# Designing a minibinder against a bacterial uracil-DNA glycosylase-like protein

The target is a bacterial protein containing a uracil-DNA glycosylase-like domain.

Target sequence: MAELIRLIEDIKACKLCEAHLEHGVRPVVQLNKTAKILIAGQAPGRKVHTSGIPFDDASGDRLRAWMGIDKDTFYDDSKIAILPMGFCYPGSYKGKGKSGDLPPRPECANTWHQNVLALLTQVELVLVIGQYAQDYYLDNNVTVTACVAEWEKHWPHYLPLPHPSPRNNIWLAKNTWFEADILPVLQSRVATLLTS

The design we start from is an 86-residue minibinder.

Starting sequence: MIDPDKVKKMSKEELIEAVEKGEVVAMKIPLLFLYKKSDGTYVLLLGRRPEKKGIAENRKKSGVLIKLKFKKEELEKVIDKVIELR

The predicted pose of the binder on its target:
Amino acid sequence: MAELIRLIEDIKACKLCEAHLEHGVRPVVQLNKTAKILIAGQAPGRKVHTSGIPFDDASGDRLRAWMGIDKDTFYDDSKIAILPMGFCYPGSYKGKGKSGDLPPRPECANTWHQNVLALLTQVELVLVIGQYAQDYYLDNNVTVTACVAEWEKHWPHYLPLPHPSPRNNIWLAKNTWFEADILPVLQSRVATLLTS
Amino acid sequence: MIDPDKVKKMSKEELIEAVEKGEVVAMKIPLLFLYKKSDGTYVLLLGRRPEKKGIAENRKKSGVLIKLKFKKEELEKVIDKVIELR
């Protein structure tokens, strides 16, 4: 308990990427020694950077619906940990030809993740959201679609997910097997873990 | 969603009905999931319990001990096995 509390304080004081972060540093994590489920996301978006509240956006609304839980449960750190690949909003692409948020800062996971994960000893399910988290926790050089389609090879302890952003609505429409086959099993696993 | 403690007490007929309705039958001990996929096939997954230092530290390791993909004809036999494992 005290060891993780000190680590969280160190994370919140982190300025490693300050020179690269146009919008300033603001680490956003949710961590408690007792958490059963780890949400391994990509990085805070702009709205999250402003509020300091992880997944306080449309992506979070969808993720909570996918998990079958409400906000009170999602933000209960005794149950659910949130550890993105980058703790700070990295900014957005500017100019022609690219859109969306920049990649998470690689320094972040290289500095913090091994130590944090060593202290999350009660986690039984990791939700591995998007390419960067999937490369870290699961398979390298595999598309998000391929990784999610082969989800059973990582089950029951890891579940790769596409990013829950509204930007993925076309992907969801094309890959109907995700909602039909994966979400019921995810919801059952989450309910089972949280009703101990 | 079916409470895992209730799963431990359900009859064979109740378990069959739950799976056919599209519900996921899950147990905590052993770590087990039985369900029907949208293509009409069925899956039984028996999972490994997490290692001492937590699952997040042991990334890239499979947690699946047994995975059976099967058709309706085998459902009763698989449910017999699930009951035996309770």

The site takes in the target's W151 to Y158 stretch, a helical face from A180 to T192, and a neighboring patch around L117 and V123. All structures and binding changes here come from computation, and none has been measured. Each mutant carries two substitutions in the binder and is compared with the parent sequence, meaning the best design up to that point.

1. L45Q+G63Q. The binder's L45 sits on a strand and rests against target W155, while G63, in a loop, grazes target W155, P156 and H157. Swapped into the parent sequence, the pair is predicted to impair binding severely. No reliable pose emerges. A polar amide may be a poor partner for the tryptophan ring, or the loop may need glycine's flexibility.

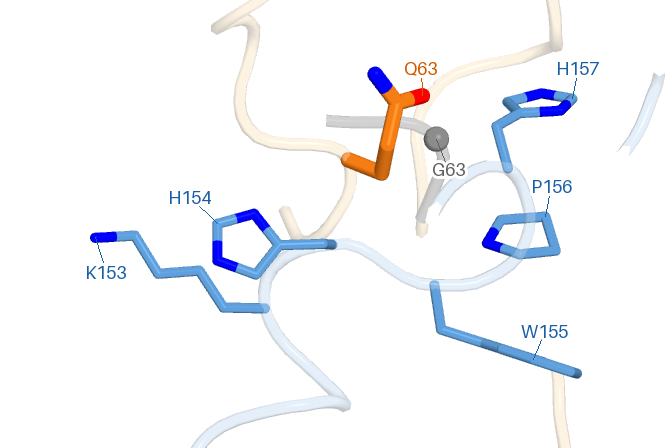
G63Q beside target K153, H154, W155, P156 and H157, with the old side chain in gray, the new one in orange and the target in blue. In every panel, a dashed line is a polar contact in that particular model; the description keeps to bonds found in a majority of the models.

2. L45M+K60I. Binder L45 lies against target W155, and loop residue K60 only brushes target L138. Following these substitutions, the binder is expected to hold the target about as tightly as the parent sequence, which stays in place. M45 keeps W155 and also reaches target W151, while I60 skims target Y158. Methionine plausibly preserves the greasy contact leucine makes, though two contacts with target tyrosines disappear elsewhere.

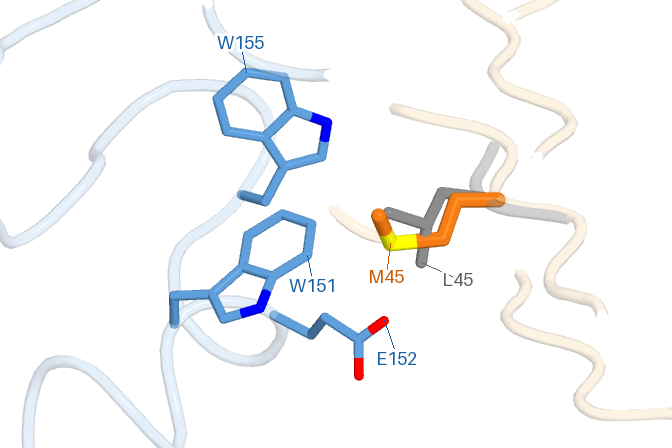
L45M with target W151, E152 and W155.

3. Y35V+G47Y. On the binder's strands, Y35 packs against target W151 and V185 and hydrogen bonds to E152, while G47 lightly touches target P156. This mutant binds worse in the prediction. V35 has no stable contact. Y47 lies across target W155, P156 and H157 and hydrogen bonds to H157, but the pose shifts and binder R48 loses its backbone bond to that histidine. The new ring may displace the binder, and valine seems too short to do the work of Y35.

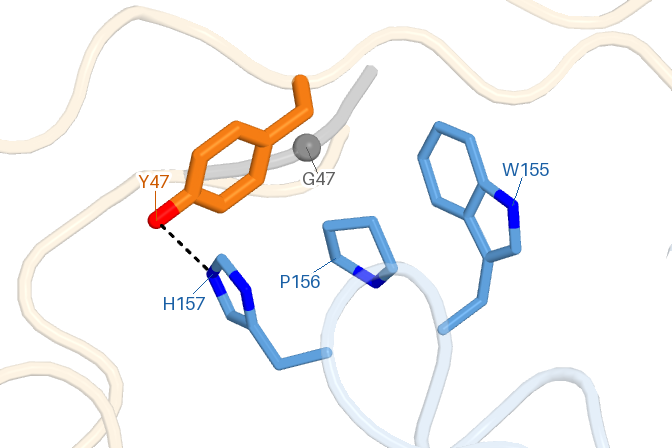
G47Y with target W155, P156 and H157.

4. L31V+E57F. Both positions are in binder loops, with L31 against target P156 and E57 at the fringe of target L117 and A118. Under these substitutions, computed affinity falls sharply. The mutant has no trustworthy pose, so contacts cannot explain the result or tell us whether the shorter valine or the bulky phenylalanine matters more.

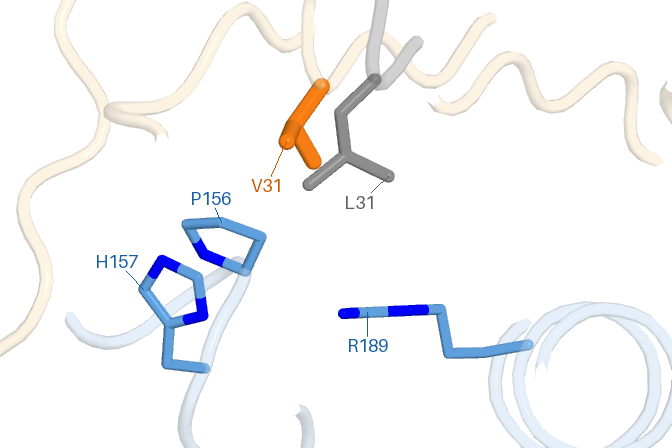
L31V with target P156, H157 and R189.

5. D5N+A56I. Binder D5, in the first helix, makes no lasting contact with the target, and loop residue A56 touches target L117. Introduced together, the substitutions greatly boost predicted binding, and this mutant becomes the parent sequence. I56 keeps L117 and adds target V123, its neighbor I55 gains target L125, and binder K37 forms a salt bridge with target E152. N5 still makes no steady contact. The likeliest explanation is that isoleucine fills out a hydrophobic patch that alanine only begins to cover, although it is not tested alone.

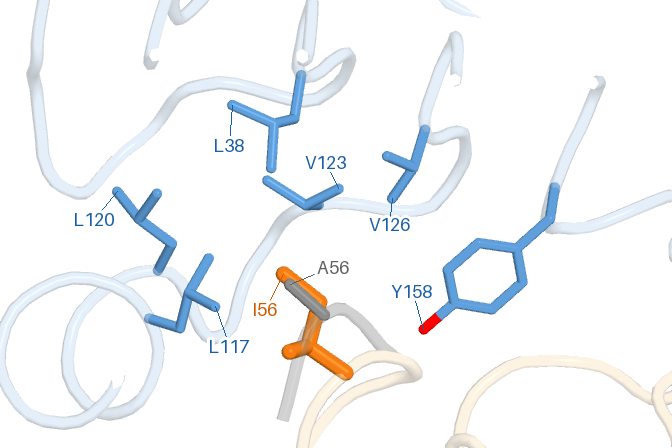
A56I with target L38, L117, L120, V123, V126 and Y158.

6. P4L+I55M. The binder's P4, in the first helix, sits against target T192. Loop residue I55 contacts target V123, E124, L125, H157 and Y158, with a backbone hydrogen bond to Y158. After this change, the binder is expected to bind much less tightly. L4 has no steady partner, and M55 keeps only V123 and the backbone bond. Binder R59 picks up target Y136 and Y137, apparently without making up the difference. The patch may favor isoleucine's branched shape over a flexible chain, and losing the proline could also cost something.

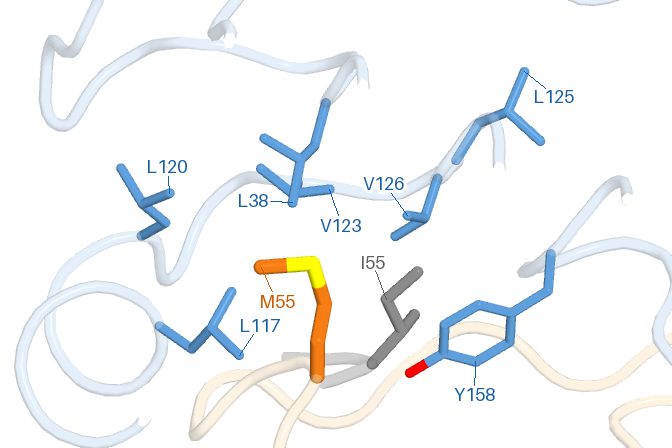
I55M with target L38, L117, L120, V123, L125, V126 and Y158.

7. L45Q+R59I. Binder L45 covers target W155, and loop residue R59 leans on target Y158. The modelled mutant binds far worse and finds no convincing pose. Both mutants containing L45Q end this way, whereas the one with L45M holds level, suggesting that W155 wants a nonpolar neighbor. Removing the arginine may add to the loss.

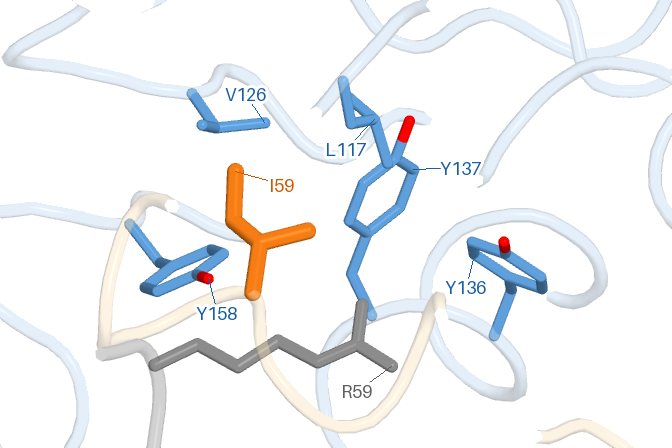
R59I with target L117, V126, Y136, Y137 and Y158.

8. I55A+V64S. Binder I55 spans the target's V123 to L125 segment along with H157 and Y158, while V64, also in a loop, just meets target E152 and W155. With these substitutions, predicted affinity drops steeply. A55 holds no steady contact and S64 merely brushes W155. The bond from binder R48 to target H157 and the salt bridge from K37 to target E152 also vanish. As with methionine, replacing I55 seems to loosen an anchor, though neither replacement is tested by itself.

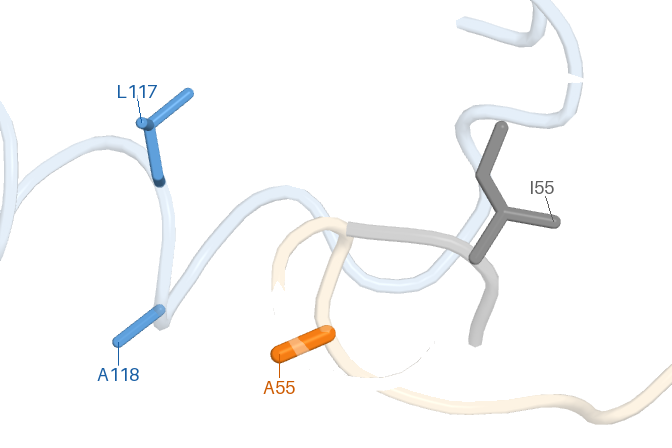
I55A with target L117 and A118, showing the old binder laid onto the new pose.

9. G47V+K60R. Binder G47 grazes target P156, and in the current parent sequence K60 forms a salt bridge with target D139. Placed in that parent, the pair badly impairs computed binding. V47 now presses on P156, but binder F33 loses that same proline, and R60 makes no stable contact despite keeping the charge. A side chain at 47 may hold the binder's sheet away from the target. The missing salt bridge could contribute too.

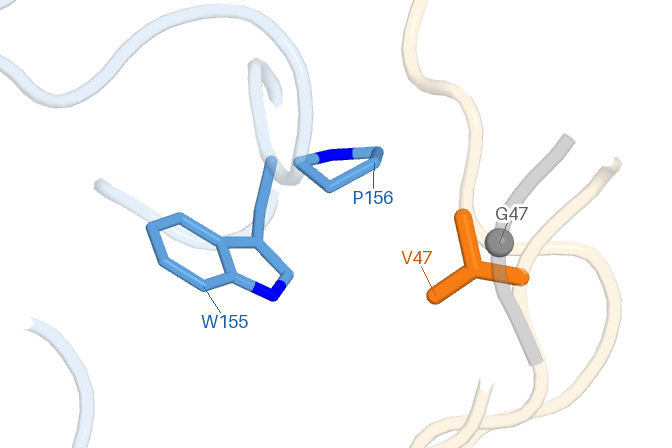
G47V with target W155 and P156.

10. M1I+S38K. The binder's N-terminal M1 lies along target Q187, S188 and A191, and loop residue S38 hydrogen bonds to target D181 through both backbone and side chain. Following these substitutions, the binder is predicted to bind far more weakly, with no dependable pose. Lysine near an aspartate looks attractive on paper, but it may be unable to reproduce serine's short-range hydrogen bonding. The effect of M1I cannot be separated out.

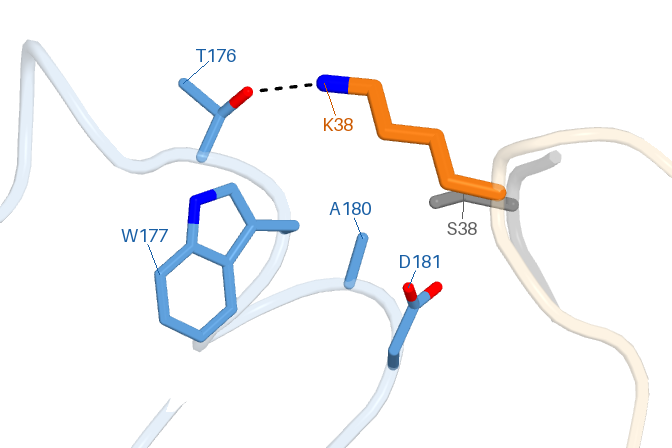
S38K with target T176, W177, A180 and D181.

11. K9N+K67R. Binder K9, in the first helix, has no steady contact with the target, and strand residue K67 only just reaches target E152. This mutant binds better, according to the prediction, and becomes the parent sequence. R67 hydrogen bonds to the backbone of E152, while N9 remains without a partner. Arginine's longer reach and extra hydrogen bond donors offer a plausible reason, although an indirect effect of K9N remains possible.

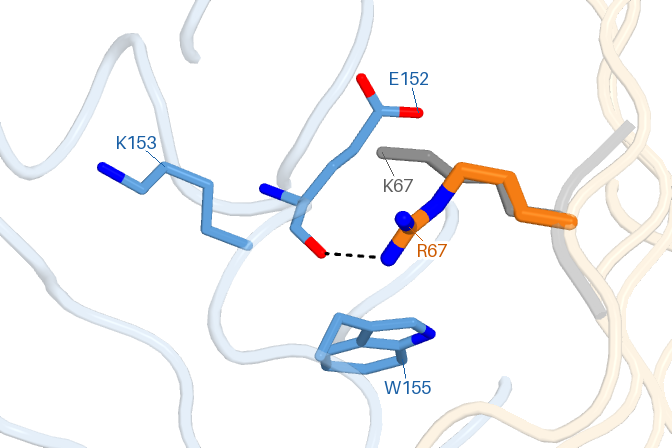
K67R with target E152, K153 and W155.

12. G47A+R59K. Binder G47 sits lightly by target P156, and R59 rests on target Y158. Under these substitutions, modelled affinity moves a long way down. A47 packs against P156, and K59 has no lasting contact. Tyrosine, valine and alanine at 47 all add contact, yet all appear in mutants predicted to be weaker, which hints that this spot is best left to glycine. Lysine also lacks the flat guanidinium group that can suit a tyrosine ring.

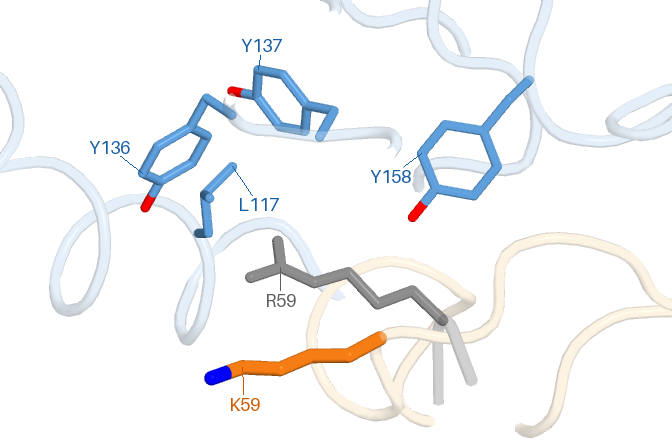
R59K with target L117, Y136, Y137 and Y158.

13. E57K+R59K. In the binder's loop, E57 skims target A118 and R59 lies against target Y158. Swapped into the parent sequence, these substitutions impair predicted binding. K57 makes no steady contact. K59 this time retains Y158 and hydrogen bonds to the backbone of target Y137, but binder I55 loses its backbone bond to Y158, which may account for the decline. The loss is milder than when R59K is paired with G47A, so lysine alone probably does not explain that larger drop.

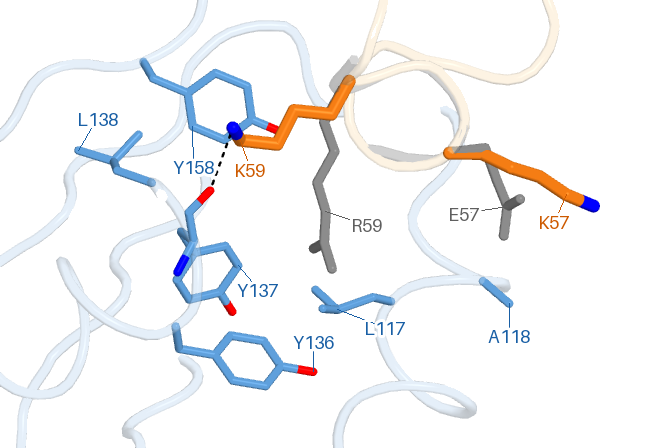
R59K and E57K with target L117, A118, Y136, Y137, L138 and Y158.

14. V24N+F33M. Binder V24, in a loop, packs against target P184, V185 and S188, and strand residue F33 contacts target W155, P156 and R189. With this pair, the binder is expected to bind much less tightly. N24 keeps only S188, while M33 retains W155 but trades P156 and R189 for target W151 and V185, and the pose shifts. Asparagine is probably too polar for the proline and valine surface, and methionine may not fill the space of a flat ring.

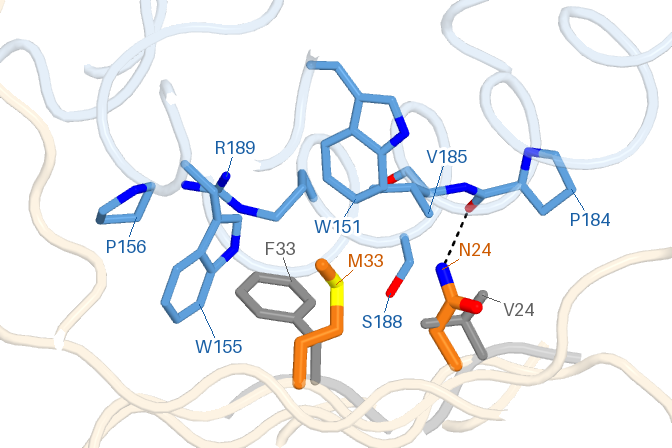
F33M and V24N with target W151, W155, P156, P184, V185, S188 and R189.

15. F33I+K53H. Binder F33 sits among target W155, P156 and R189, while loop residue K53 has only a glancing contact with target T121. This mutant is computed to bind far worse. H53 has no stable partner, and I33 takes up the same contacts as M33: target W151, W155 and V185. In both mutants, binder L45 loses target P156 and K37 loses its salt bridge to target E152. The repeated pattern suggests that the phenyl ring helps seat the sheet, and that hydrophobicity alone is not enough.

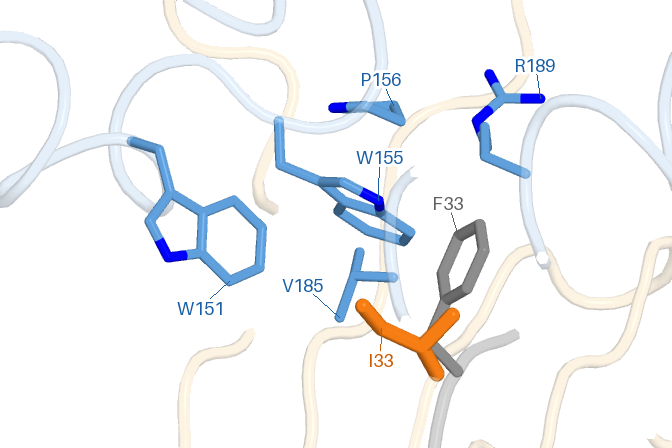
F33I with target W151, W155, P156, V185 and R189.

The best design overall is mutant 11, which carries D5N+K9N+A56I+K67R. It is predicted to bind far better than the starting design, and its interface is modelled with confidence.

Final sequence: MIDPNKVKNMSKEELIEAVEKGEVVAMKIPLLFLYKKSDGTYVLLLGRRPEKKGIIENRKKSGVLIRLKFKKEELEKVIDKVIELR

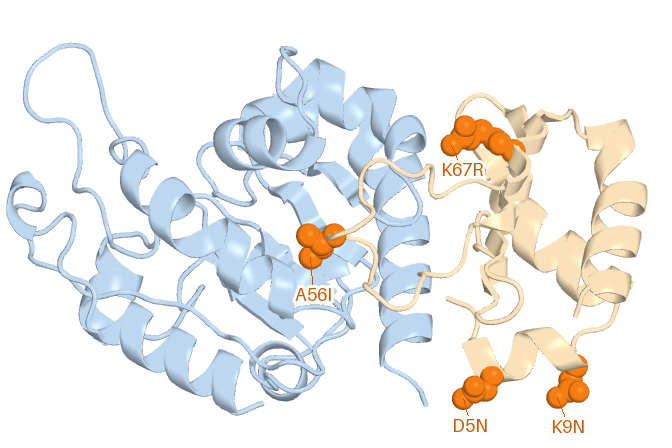
The final complex, with the target in pale blue, the binder in pale orange and the side chains that differ from the start as orange spheres.

So what does this target want? Because substitutions come in pairs, any lesson about a single position is an inference. The predictions favor branched hydrophobic side chains at binder positions 55 and 56, where two isoleucines cover the target's L117 and V123 to V126 patch and the backbone of 55 bonds to Y158. Around target W155 and P156, they favor phenylalanine at binder position 33, leucine or perhaps methionine at 45, leucine at 31 and glycine at 47. Binder V24 and Y35 supply further packing against target V185, and M1 and P4 rest on the same helix.

For polar contacts, the predictions favor binder Y35, K37, R67 and K69 gathered around target E152, a small hydrogen-bonding serine at 38 for target D181, and arginine at 59 beside target Y158. They argue against polar side chains at binder positions 24 and 45, any side chain at 47, removing the rings at 33 and 35, and shrinking or reshaping I55. A new contact seems to help only when the existing anchors stay seated.